# Fitting a minibinder to Na+/H+ antiporter subunit E

The surface we are looking at has two parts: the face of a helix and, beside it, a stretch of β-sheet. Both display leucines among polar and charged side chains. They belong to our target, Na+/H+ antiporter subunit E from Verrucomicrobiae, and a 94-residue minibinder covers them with its own strands and loops.

Here is the target: MKTRLSPTQKMIGWVRFAGFYLTEIFKSNLSIAWDVLTPEDKSSPGIIALDLPDGLSDAQILLISNLITMTPGSLSLDLCADRRTLLLHILYLDDVEKTRQHFLENYVHRVLHLS

And here is the starting binder: SPPRPRAMPMFVETDDGPVFANAVLIEYPDVSLLTVSYLAPDGRLVVARVLLDRDGRVDPDTVTVDDDDVSLDDAERLAERVAALAPFMQPVPV

Every complex we discuss is a computed model, and every outcome is a prediction drawn from such models, with nothing measured. Each step makes a replacement in the best design so far, the incumbent, and is judged against it.

## 1. L45Q

L45Q is predicted to bind far worse. Leu45, on the binder's fourth strand, rests against target Asp58, Ile61 and Leu62, while its backbone hydrogen-bonds to Asp58 and Arg83. With glutamine, the binder cannot be placed reliably. A polar amide probably suits this greasy patch poorly, and we keep leucine.

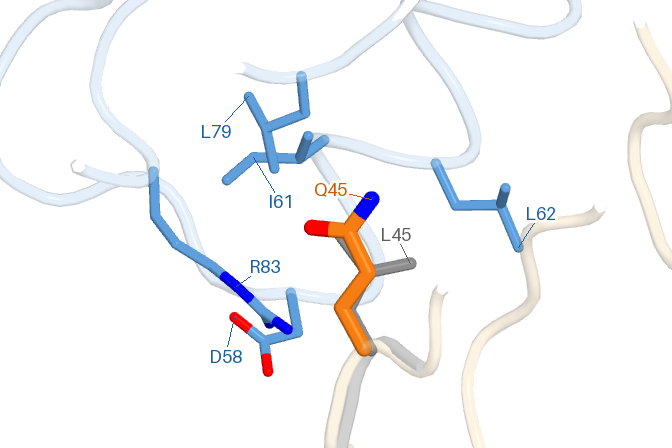
L45Q laid onto the earlier pose, with the old side chain gray, the new one orange, and target residues including Asp58, Ile61 and Leu62 blue. Each close-up shows one of several predicted models, with close polar atoms joined by dashes; the discussion ignores those that don't recur across predictions.

## 2. F20W

F20W, on the second strand, is predicted to be neutral. Phenylalanine lies against target Asn66, whereas tryptophan only grazes Asn66 and Leu62, and binder Asn22 stops packing against Asn66. The larger ring seems to find no firm seat, so the incumbent stands.

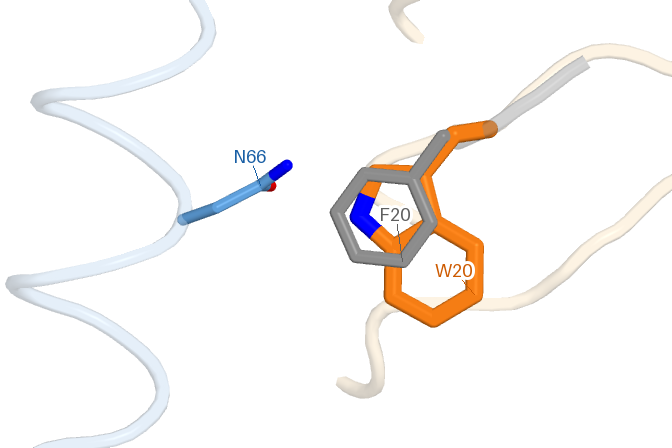
F20W beside target Asn66.

## 3. S37M

S37M is predicted to improve binding greatly. On the third strand, serine just brushes target Leu62; methionine also reaches Ser65, Ser76 and Leu79, all lightly. Binder Asn22 gains a hydrogen bond to the target's Ser76 backbone while losing its packing against Asn66, and binder Pro9 meets target Thr69. A nonpolar side chain plausibly suits this space between helix and sheet. We carry Met37 forward.

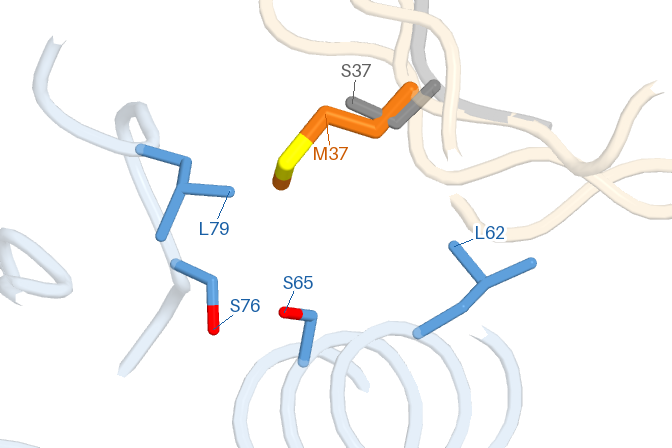
S37M with target Leu62, Ser65, Ser76 and Leu79.

## 4. L45S

L45S is computed to be strongly unfavorable. No dependable arrangement of the complex emerges, so we have no new contacts to read. Serine is presumably too short and polar to cover target Ile61 and Leu62 as leucine does. Leu45 stays.

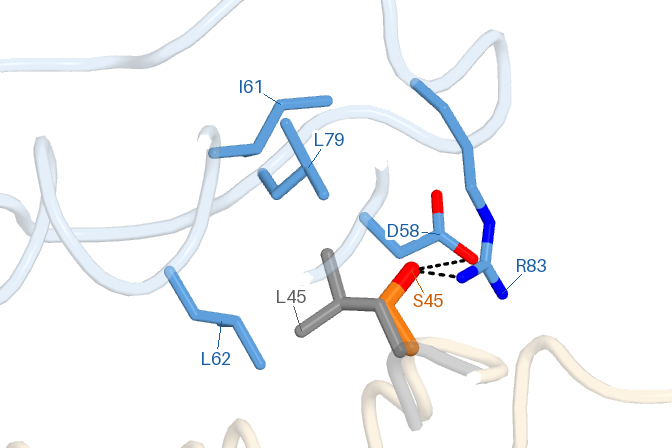
L45S near target Asp58, Ile61, Leu62 and Arg83.

## 5. P9Y

With P9Y, the design is predicted to bind worse. The first-strand proline touches target Asn66, Thr69 and Met70. Tyrosine gives up Thr69 and adds hydrogen bonding to Asn66. Meanwhile binder Ala7 and Phe20 lose their packing against target Leu75 and Asn66, respectively, and binder Asn22 loses its hydrogen bond to target Thr69. The ring may disturb more than it contributes, and we retain proline.

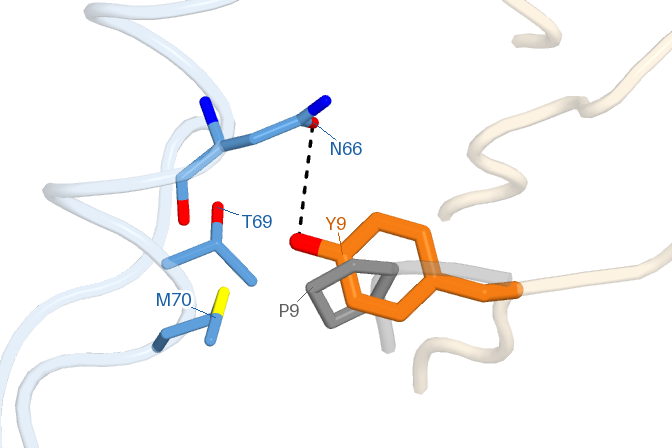
P9Y with target Asn66, Thr69 and Met70.

## 6. L45K

L45K is predicted to impair binding severely and is set aside. Where leucine nestles against the target helix, lysine leaves the binder's placement uncertain. You might expect it to pair with target Asp58, but putting a charge beside Ile61 and Leu62 probably costs too much.

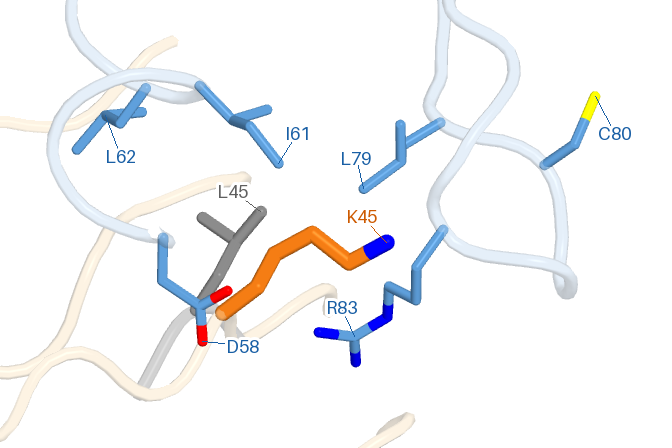
L45K laid onto the earlier pose, near target Asp58, Ile61 and Leu62.

## 7. V24A

V24A is predicted to be beneficial. This second-strand position touches target Leu77 both before and after. The gains appear elsewhere: binder Thr35 now meets target Asp78, and binder Val47 meets target Leu79. A smaller side chain may let the binder's sheet settle closer. Ala24 joins the incumbent.

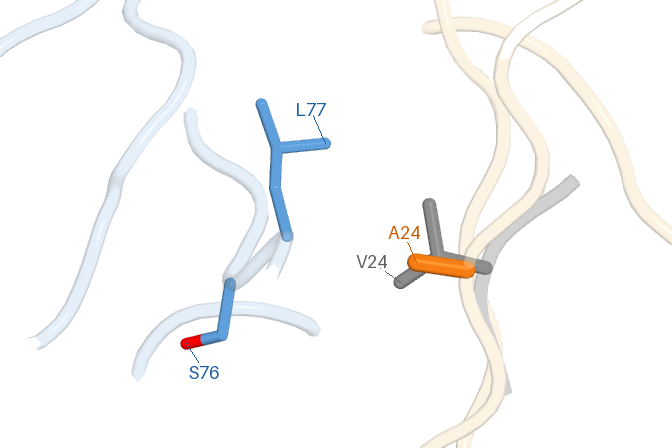
V24A beside target Ser76 and Leu77.

## 8. V92H

V92H leaves predicted binding about the same. From a binder loop, valine contacts target Gly73, Leu75 and Leu91. Histidine keeps these and adds Ser74, with no evident benefit, so valine remains.

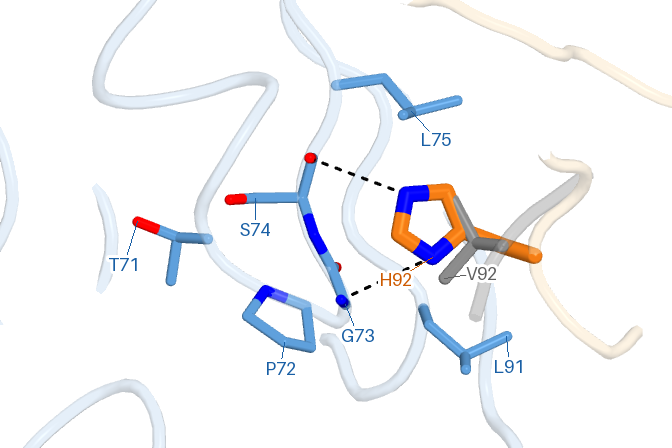
V92H with target Gly73, Ser74, Leu75 and Leu91.

## 9. F20W

F20W, made on the present incumbent, is predicted to bind better. Phenylalanine contacts only target Asn66; tryptophan now packs against Leu62 and Asn66 and hydrogen-bonds to the latter, as its ring NH allows. Binder Met37 gains target Leu86, although binder Leu45 loses Leu62.

This same replacement is neutral in step 2. Since then we have added S37M+V24A, and either or both may help seat the ring. We adopt Trp20.

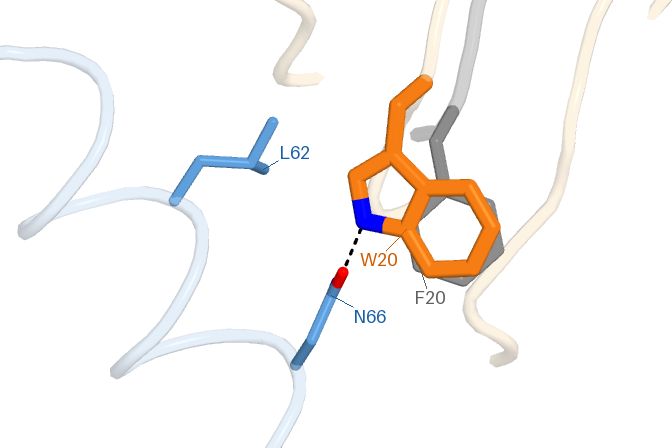
F20W with target Leu62 and Asn66.

## 10. M37Y

M37Y is computed to be unfavorable. Methionine by now lies against target Asp78, Leu79 and Leu86. Tyrosine trades Leu79 for Leu62 and Ser65, and hydrogen-bonds to Ser65 and Ser76. Among the shifts elsewhere, binder Ile26 loses target Leu77. The rigid ring may be too bulky here despite its new bonds, so methionine stays.

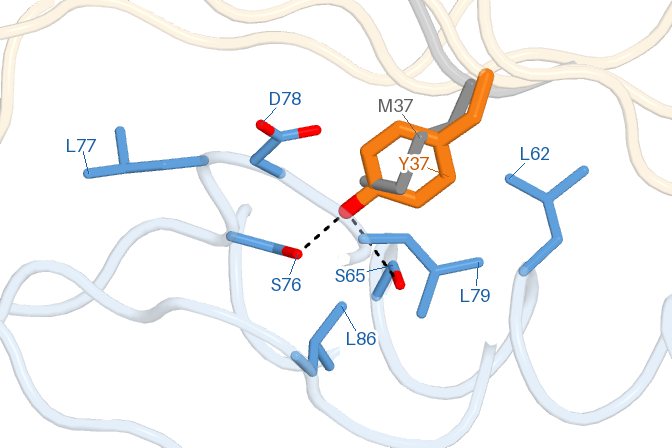
M37Y among target Leu62, Ser65, Ser76, Asp78 and Leu86.

## 11. R44K

R44K, on the fourth strand, is predicted to be neutral. Either side chain only skims target Asp58, which may explain the indifference. Binder Asp66 exchanges a backbone hydrogen bond to target Arg83 for a salt bridge, and binder Pro5 loses target Leu75. The incumbent is unchanged.

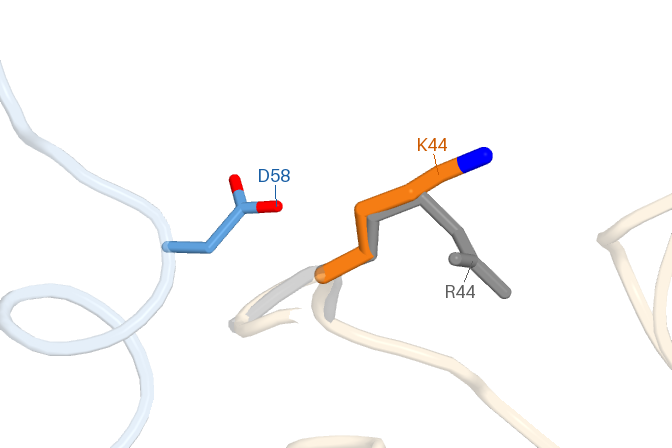
R44K beside target Asp58.

## 12. R49F

R49F is predicted to be highly deleterious. From the fourth strand, arginine forms a salt bridge with target Asp78 and a hydrogen bond to the Leu79 backbone. Phenylalanine can supply neither and makes only glancing contact with target Tyr21. Gains at binder Asp66 and Pro93 apparently cannot compensate, and we keep arginine.

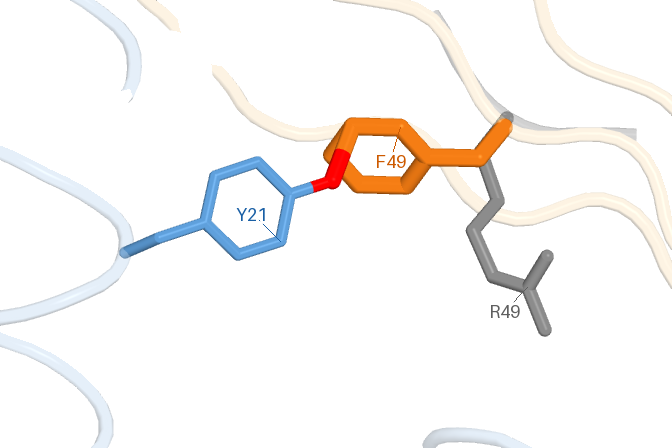
R49F near target Tyr21, with the old binder laid onto the new pose.

## 13. R49P

R49P is predicted to bind much worse. Arginine's bonds to target Asp78 and Leu79 disappear, and proline finds no lasting partner. Binder Trp20 and Ile26 also lose packing, against target Asn66 and Leu77 respectively. Proline may distort the strand, but the loss it shares with phenylalanine points to the missing polar bonds. Arg49 stays.

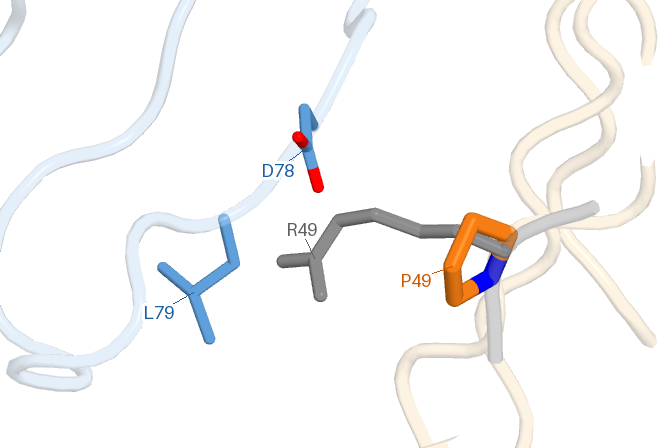
R49P with target Asp78 and Leu79.

## 14. R4P

R4P is computed to make little difference. Arginine, in a loop near the binder's N-terminus, leans on target Leu91, while proline holds no consistent contact. That interaction looks dispensable, and the incumbent stands.

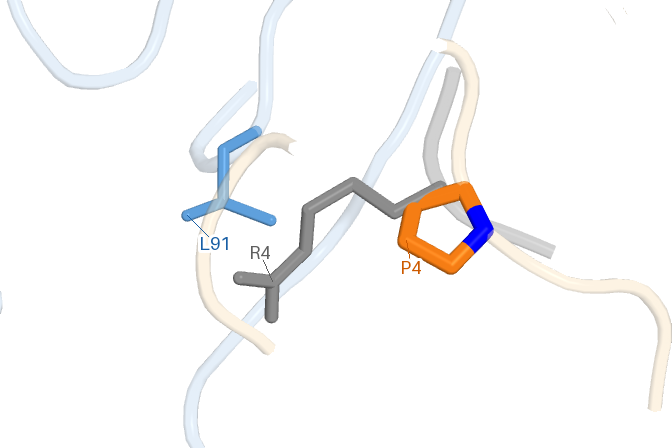
R4P near target Leu91.

## 15. R4Q

R4Q is predicted to be neutral and is not adopted. Glutamine also lets go of target Leu91. Seeing the same result with a flexible polar residue and a rigid one suggests that little depends on this position.

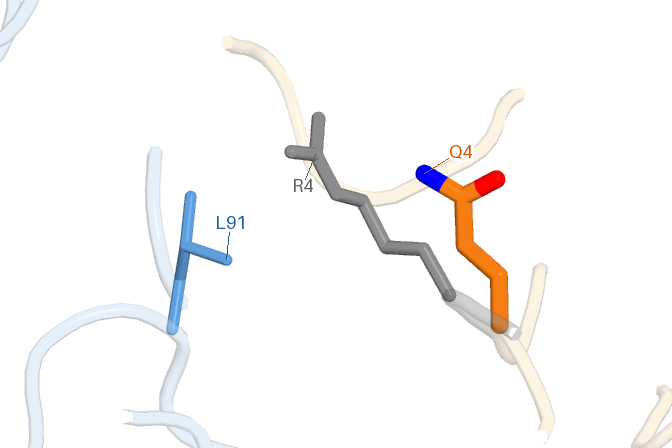
R4Q near target Leu91.

## 16. V47L

V47L is predicted to bind about as well as the incumbent. Both fourth-strand side chains touch target Leu79. With leucine, binder Met37 shifts from target Asp78, Leu79 and Leu86 to Leu62 and Ser65, seemingly an even exchange. We retain valine.

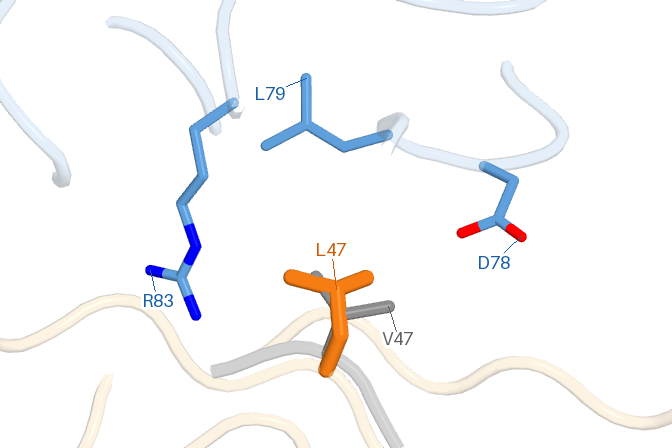
V47L with target Asp78, Leu79 and Arg83.

## 17. A24I

A24I is predicted to impair binding sharply. Isoleucine still touches target Leu77, but binder Ile26 no longer does. Binder Asn22 loses its hydrogen bonds to target Asn66 and the Ser76 backbone, turning to Ser65. Together with step 7, this suggests that branched bulk here holds the surfaces apart. Alanine stays.

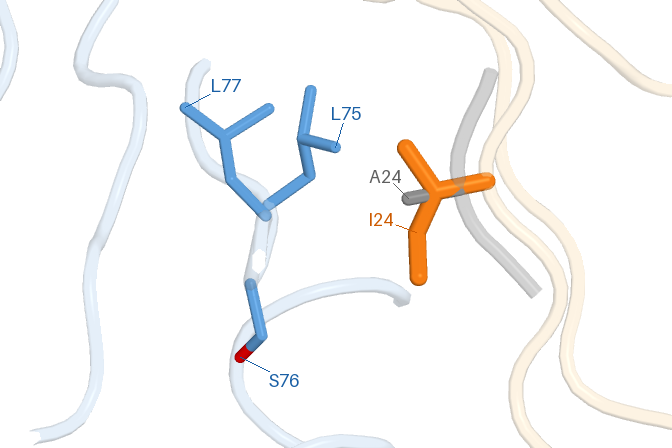
A24I beside target Leu75, Ser76 and Leu77.

## 18. R4V

With R4V, predicted binding is essentially unchanged. Valine drops the contact with target Leu91, while binder Val92 picks up target His89. The loop position again appears tolerant, and arginine remains.

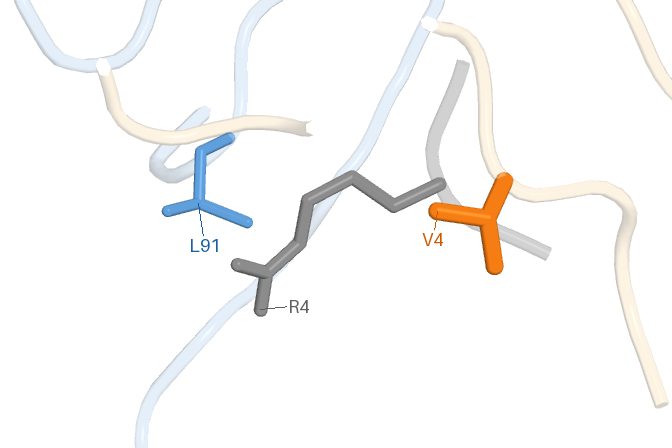
R4V near target Leu91.

## 19. M37V

M37V is predicted to be neutral, so we keep methionine. Its packing against target Asp78, Leu79 and Leu86 gives way to faint contact with Leu62 and Leu79. Binder Leu45 gains target Leu79, and binder Ile26 loses Leu77. The contacts do not fully explain the tie; nonpolar character may matter more here than reach.

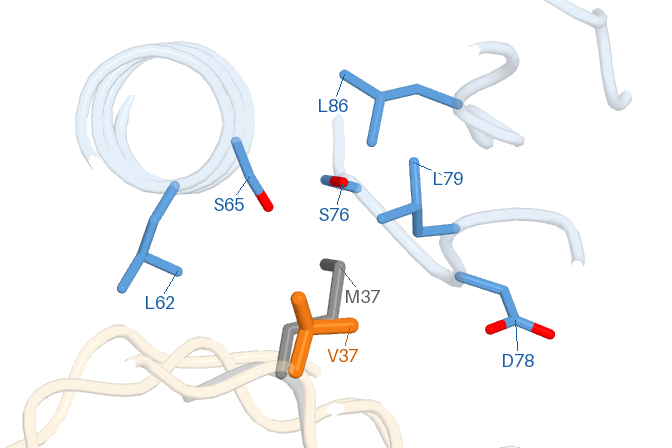
M37V among target Leu62, Asp78, Leu79 and Leu86.

## What this target wants

The best design carries S37M+V24A+F20W and is predicted to bind far better than the start.

Its sequence is: SPPRPRAMPMFVETDDGPVWANAALIEYPDVSLLTVMYLAPDGRLVVARVLLDRDGRVDPDTVTVDDDDVSLDDAERLAERVAALAPFMQPVPV

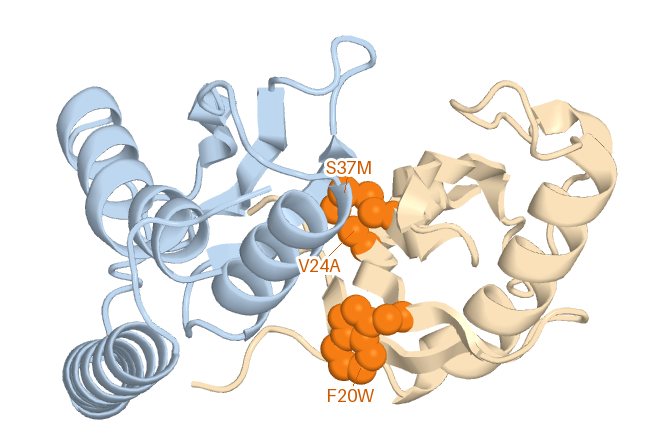
The final complex, with the target pale blue, the binder pale orange, and side chains that differ from the start as orange spheres.

The predictions favor two anchors on the binder's fourth strand: a leucine at 45, against target Asp58 and Ile61, and an arginine at 49, bonding to target Asp78 and the Leu79 backbone. They also favor a small residue, alanine, at binder position 24 opposite target Leu77, and a moderately sized nonpolar one, methionine or valine, at binder position 37. With Ala24 and Met37 present, tryptophan is preferred at 20, where it engages target Leu62 and Asn66.

Binder positions 4, 44, 47 and 92 tolerate the replacements tried. What the predictions advise against is a polar or charged residue at 45, removal of the arginine at 49, branched bulk at 24, and tyrosine at 9 or 37, even where it brings new hydrogen bonds.